Replacements in a nanobody against a CheW-like protein

The target was a CheW-like domain-containing protein from Salinivirgaceae, possibly a single domain of it.

Target sequence: MTILQHSISVLNYKLGKEILAVNVANVLEVLRNEGVTPIPRSENFVRGIVQFRGEIITVIDFSEKLNLYNNEPTTGKVVIVFNIETPDHSFKVGILADDVMAVENIQPNDIKQVDEITHYYNPEYLEGVVNINDQFVIVLDINKVFSHKEIELIQSVTNEKQ

Starting nanobody, numbered sequentially along the chain: QVQLVESGGGVVQPGRSLRLSCAASGSISRIHGMGWYRQAPGKQRELVASIFIEIDYINYADSVKGRFTISRDNSKNTMYLQMNSLKPEDTAVYYCYALYSLEGGPPPGRMELYWGQGTQVTVSS

A model of the two together, with the target as the first chain:
Amino acid sequence: MTILQHSISVLNYKLGKEILAVNVANVLEVLRNEGVTPIPRSENFVRGIVQFRGEIITVIDFSEKLNLYNNEPTTGKVVIVFNIETPDHSFKVGILADDVMAVENIQPNDIKQVDEITHYYNPEYLEGVVNINDQFVIVLDINKVFSHKEIELIQSVTNEKQ
Amino acid sequence: QVQLVESGGGVVQPGRSLRLSCAASGSISRIHGMGWYRQAPGKQRELVASIFIEIDYINYADSVKGRFTISRDNSKNTMYLQMNSLKPEDTAVYYCYALYSLEGGPPPGRMELYWGQGTQVTVSS
Repeated sequence: MTILQHSISVLNYKLGKEILAVNVANVLEVLRNEGVTPIPRSENFVRGIVQFRGEIITVIDFSEKLNLYNNEPTTGKVVIVFNIETPDHSFKVGILADDVMAVENIQPNDIKQVDEITHYYNPEYLEGVVNINDQFVIVLDINKVFSHKEIELIQSVTNEKQ
Repeated sequence: QVQLVESGGGVVQPGRSLRLSCAASGSISRIHGMGWYRQAPGKQRELVASIFIEIDYINYADSVKGRFTISRDNSKNTMYLQMNSLKPEDTAVYYCYALYSLEGGPPPGRMELYWGQGTQVTVSS
């Protein structure tokens, strides 16, 4: 894998005890959660919908999607709106978070592969872990988190609520 | 583009206060977040405080909660960090940053970070 020579900027956010990081290039907005409209669940991780700038956006509980150990429902104080780019799709999705902590510049060379982490995170979207002030920050490629089937679900939810 | 200029650093004794300023100029309507980082010699840069402007959401590092307060004066496009009860471990270069949306059509363009040049804070007896 070719590593970029300059730093990348990531948004750090909290889900339970985990600190996750994603590239700010995928972030469209950070919103206060003032009400996610629930929908009938077809998957545990789909929490509902919100309106964002005239569009309906499916909202995902990342703790459920990633099957994190703490089992506590996210407080969902914040919704982070992402633009997701895959070779076949471009779409918007909202992610519930407990807290938005920081924006960081990190060097790609500082990201380590950690075998213990792969029990909890799929290696295809796990960039690795970086240690920031004695805290492990889990770096994800948000463009790779959703499978093709999950993307179809997210988009079908959006289309049904038009 | 956006430019950020910090000021207000200096040398103070433990227990005293300082107020840092970060003046923003340029395309300020595209700033979605601002905040302060600090870097002590030989250490990684660490978050001190941040604000997400649209939702007025403020976050502080645990080490500064209750002592530091971030605020904004929109009429002057200036962010402040009031630092009370300063300790020697607060000694660092303090950088302001802005989370800035690149211009584009709908949806808004991707965001990037812009950094100021930093201002030195030294807390020593």

All structures here were computed, and every verdict on binding was drawn from those models rather than from measurement.

Round 1 made two replacements in the binder's CDR3, M111K and L113M, and predicted binding was reduced. Neither the starting nanobody nor the variant could be placed reliably on the target, so there were no trustworthy contacts to explain the difference. The starting design remained the running best.

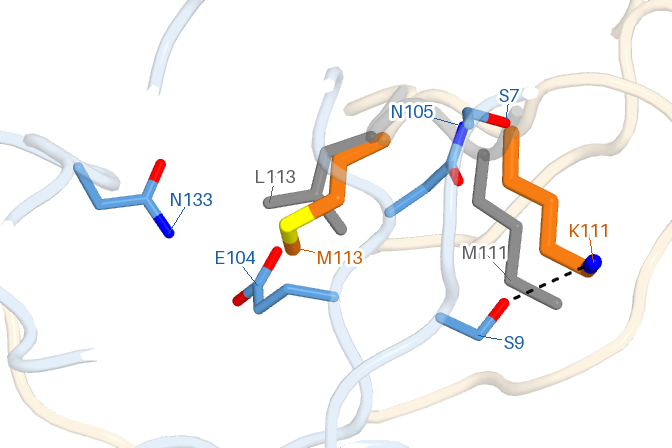
M111K and L113M near target Ser9, Glu104 and Asn105, with the old binder laid onto the new pose, old side chains in gray, new ones in orange and target residues in blue. The close-ups each come from a single predicted structure, whose polar contacts are dashed; the discussion ignores those that don't recur across predictions.

Round 2 tried E112F, also in CDR3, and predicted affinity rose sharply. With Glu112 the binder had lacked a well-defined position, whereas with Phe112 it settled onto the target, the ring just brushing target Val24. So light a contact hardly explained so large a gain. Removing a negative charge near a hydrophobic surface, or shifting the loop's preferred shape, may have mattered more. E112F was carried forward.

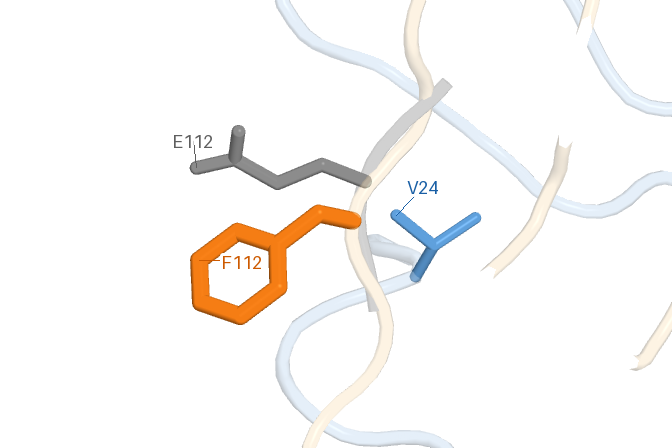
E112F beside target Val24.

Round 3 combined D56E in CDR2 with F112N, and the pair was predicted to be highly damaging. Binder Asp56 had only grazed target Arg32, as Phe112 had grazed target Val24, yet the variant no longer had a reliable placement. The longer acid and the small polar amide arrived together, so neither could be blamed alone. Both were dropped.

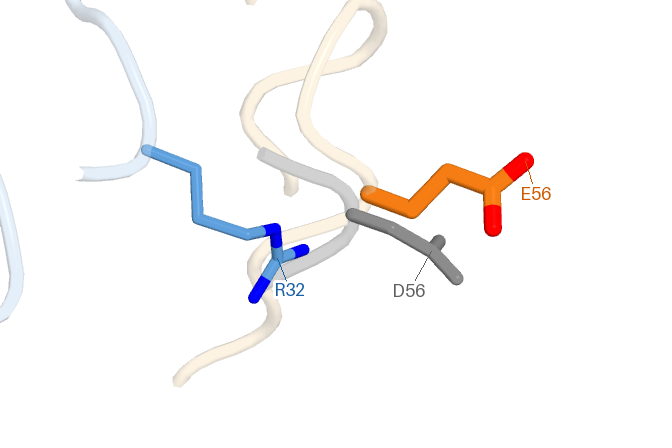
D56E beside target Arg32.

In round 4, R110G in CDR3 was predicted to strengthen binding. Arg110 had rested against target Ala25, while Gly110 lay lightly along target Val24, Ala25, Val27 and Leu28. Next door, binder Met111 gained a backbone-to-backbone hydrogen bond with target Val24. Binder His32 lost its hydrogen bond to target Glu29, and binder Trp115 lost contact with target Asn105. Glycine has no side chain and allows unusual backbone angles, which probably let the loop approach closely enough to pair with the target's main chain. This variant became the running best.

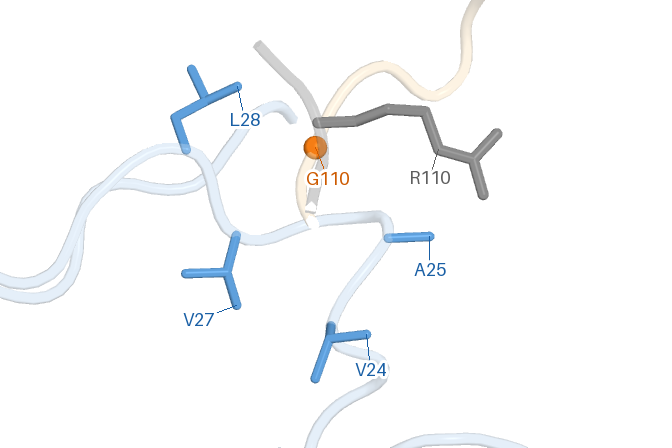
R110G with target Val24, Ala25, Val27 and Leu28.

Round 5 put G109I in the adjacent position, and predicted affinity fell. Gly109 had skimmed target Leu28. Ile109 added only a faint touch on target Ala25, and binder Trp115 regained target Asn105. A branched side chain may have stiffened the loop while burying too little surface to compensate. Gly109 stayed.

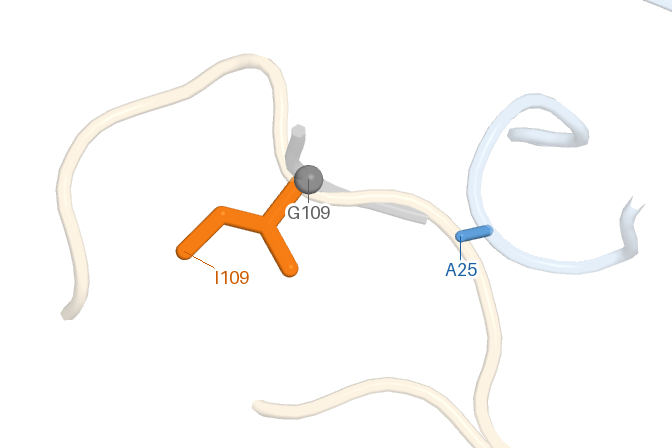
G109I beside target Ala25.

Round 6 tested L99K in CDR3, which was predicted to be severely deleterious. Leu99 had nestled against target Val24, in a helix, and target Val103, in a strand. With lysine, the complex could not be modelled with confidence. The likely cause was the cost of burying a charge between hydrophobic side chains that leucine suited well. Leu99 was kept.

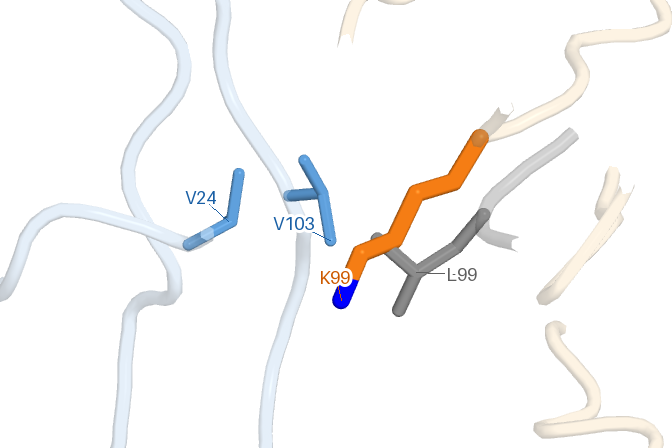
L99K with target Val24 and Val103.

With G110E in round 7, predicted binding was greatly reduced. Glu110 leaned on target Ala25, much as arginine had, and gave up glycine's light contacts with target Val24, Val27 and Leu28. A new hydrogen bond from binder Gln44 to the backbone of target Asn133 did not rescue it, nor did renewed contact between binder Trp115 and target Asn105. Long side chains of either charge had now fared worse than glycine, suggesting that this position needed closeness or flexibility. Gly110 was retained.

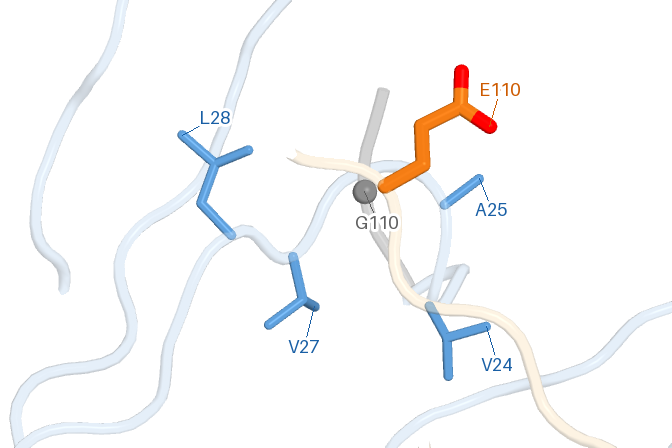
G110E with target Val24, Ala25, Val27 and Leu28.

Round 8 paired E54Y in CDR2 with Y114H in CDR3, and together they were predicted to weaken binding. Glu54 had sat near target Glu29, a potentially repulsive arrangement, and Tyr54 only grazed that residue. Position 114 made no consistent contact as either tyrosine or histidine. Binder His32 and Tyr37 gained hydrogen bonds to target Glu29 and Glu104, respectively, but binder Phe52 came away from target Ala102 and Val103. That lost packing may have outweighed the polar gains, though the responsible replacement was not isolated. Neither was kept.

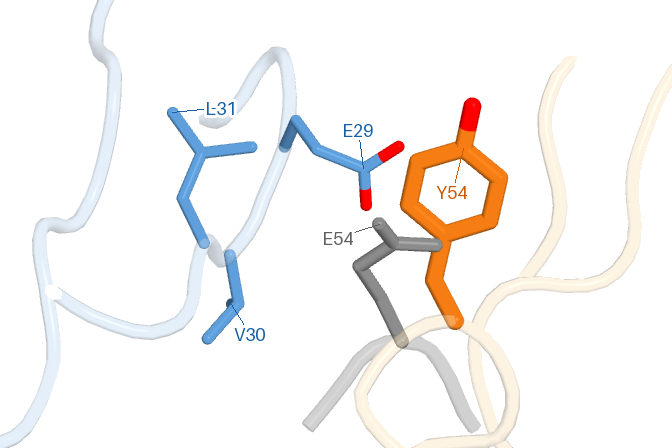
E54Y with target Glu29, Val30 and Leu31.

Round 9 brought Y97F and P108Y into CDR3, and predicted affinity fell. Phe97 lay against target Val103 as Tyr97 had. Pro108 had lightly touched target Ala25 and Asn83, whereas Tyr108 found no lasting partner. These small differences did not clearly account for the decline, and the running best stood.

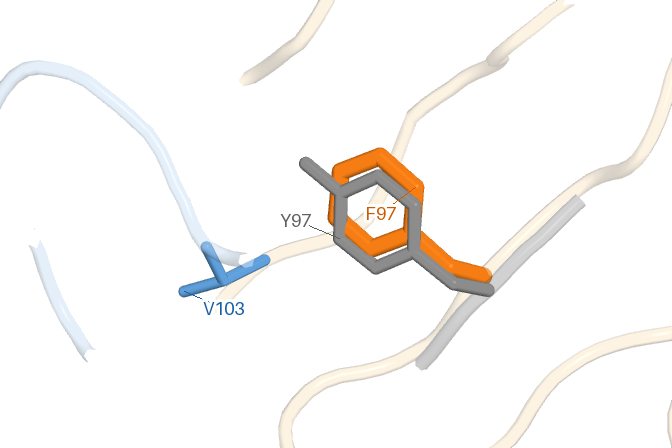
Y97F beside target Val103.

In round 10, I55Q in CDR2 was predicted to weaken binding drastically. Ile55 had fitted against the target strand at Val30, Leu31 and Arg32, with a backbone hydrogen bond to Arg32. The glutamine variant had no dependable placement. Glutamine could in principle make the same backbone bond, so the branched hydrophobic side chain was probably what secured this part of the loop. Ile55 stayed.

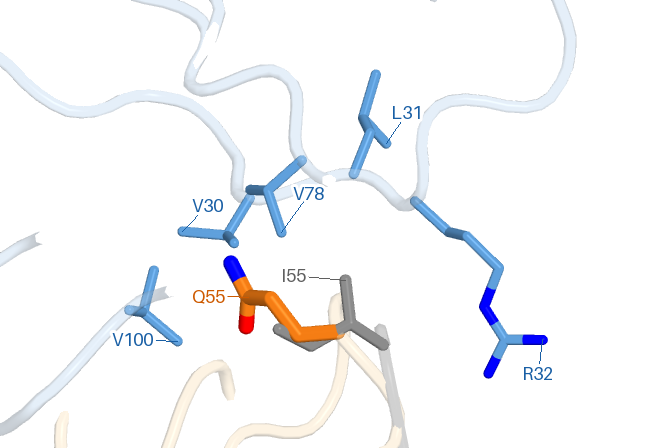
I55Q near target Val30, Leu31 and Arg32, with the variant laid onto the earlier design's pose.

Round 11 introduced M111R, and predicted affinity dropped steeply. Met111 had formed main-chain hydrogen bonds with target Val24 and Val27 while lying against both valines and target Glu29. With arginine, no convincing complex emerged. Although Glu29 offered an opposite charge, the site apparently favored a flexible, nonpolar side chain, a reading consistent with the lysine tried in round 1. The replacement was discarded.

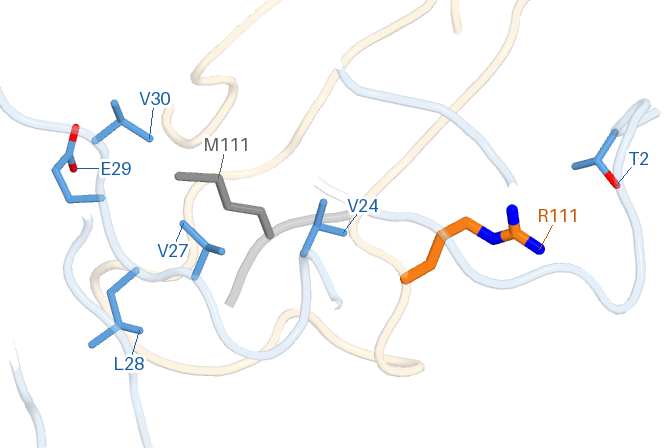
M111R near target Val24, Val27 and Glu29, with the variant laid onto the earlier design's pose.

Round 12 made F52L in CDR2, which was predicted to be very damaging. Phe52 had covered target Leu11, Val100, Ala102 and Val103. Leu52 kept Val100 and picked up target Val30 but lost the rest, while binder Tyr37 gained contact with target Glu104. Hydrophobicity alone seemed insufficient here, since the broad ring spanned a patch that leucine could not. Phe52 remained.

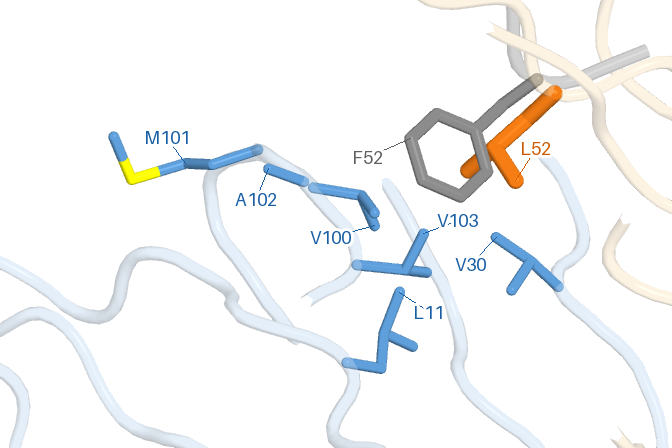
F52L with target Leu11, Val30, Val100, Ala102 and Val103.

Round 13 joined Y57L in CDR2 with Y97F, and predicted binding was essentially unchanged. Leu57 preserved tyrosine's contact with target Val100, Phe97 preserved the contact with target Val103, and binder Pro108 settled more firmly against target Asn83. Nonpolar contact seemed sufficient at both replaced positions, at least in this combination. With no clear gain, the running best kept both tyrosines.

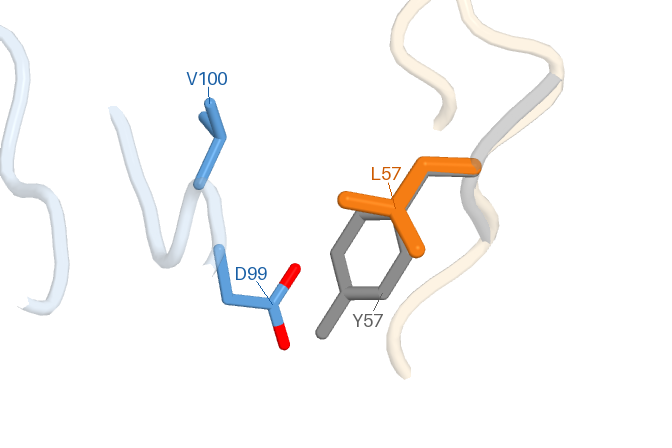
Y57L with target Asp99 and Val100.

Round 14 tried P108Y alone, and it was predicted to be neutral. Proline's slight contacts with target Ala25 and Asn83 gave way to equally slight ones with target Leu28 and Asn83, as might be expected at the rim of an interface. Both replacements from round 9 had now been tolerated in other settings, so that decline could not be pinned on either one. Pro108 was left in place.

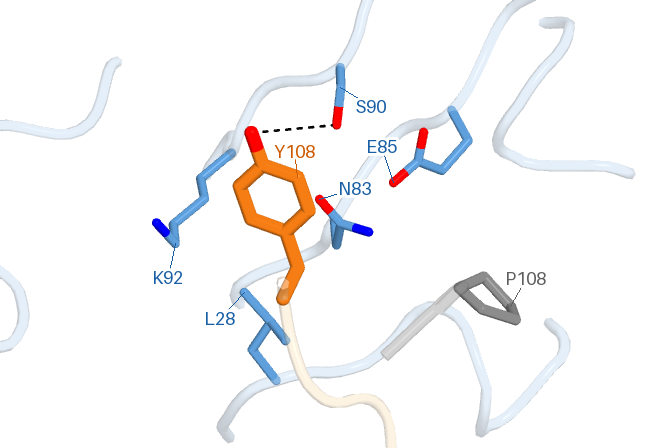
P108Y with target Leu28 and Asn83, with the old binder laid onto the new pose.

Round 15 combined F112R and L113A in CDR3, and predicted binding was improved. Arg112 brushed target Val24 as phenylalanine had, so an aromatic ring was not essential there. Leu113 had pressed against target Ser9, Val103 and Glu104, while Ala113 only skimmed target Ser9, Val24 and Val103. Binder Tyr37 gained a hydrogen bond and close contact with target Glu104, and binder Leu47 reached target Ala102, although binder Phe52 lost target Val103. The smaller residue may have let the framework move closer to the strand, but neither replacement was tested alone. Both were carried forward.

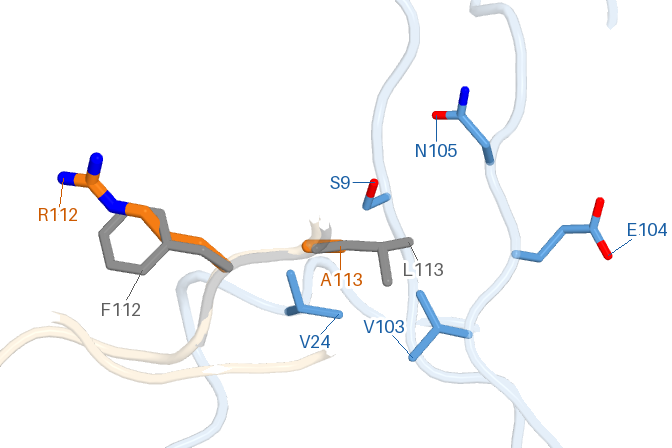
F112R and L113A with target Ser9, Val24, Val103 and Glu104.

The round 15 design was the best overall. It differed from the start by R110G, E112R and L113A, and had a confidently modelled interface and far better predicted binding.

Final nanobody: QVQLVESGGGVVQPGRSLRLSCAASGSISRIHGMGWYRQAPGKQRELVASIFIEIDYINYADSVKGRFTISRDNSKNTMYLQMNSLKPEDTAVYYCYALYSLEGGPPPGGMRAYWGQGTQVTVSS

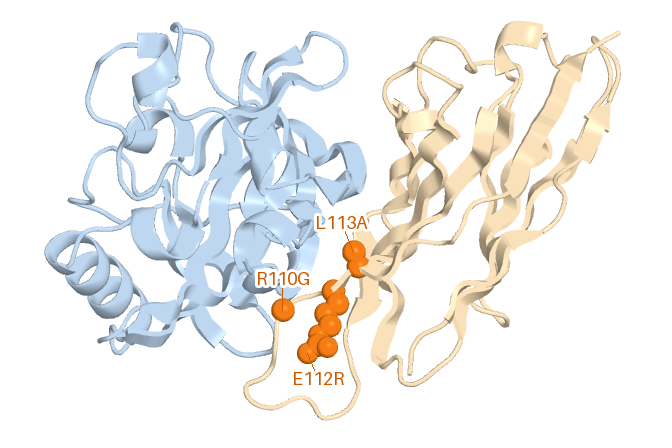
The whole final complex, with the target in pale blue, the binder in pale orange and the side chains that differ from the start as orange spheres.

For this target, the predictions favor hydrophobic packing supported by hydrogen bonds to the target's backbone. In CDR2, they favor a broad aromatic residue at position 52, over target Leu11 and Val100 to Ala102, and a branched hydrophobic one at 55, against target Val30 to Arg32. In CDR3, they favor Leu99 between target Val24 and Val103, and glycines at 109 and 110 leading into Met111, whose backbone pairs with target Val24, Ala25 and Val27. Arg112 with a small Ala113 is favored as a pair.

In the final model, binder Tyr37, Ser50, Asn59 and Tyr97 also hydrogen-bonded to the target backbone at Met101 or Val103, binder Trp115 lay along target Val103 to Asn105, and binder Arg30 formed a salt bridge with target Glu29. Of these binder residues, only Tyr97 was varied, and like positions 57 and 108 it appeared to allow some latitude. The predictions disfavor positive charge at binder positions 99 and 111, a polar amide at 55, shrinking Phe52 to leucine, bulk at 109 or 110, and glutamate at 112.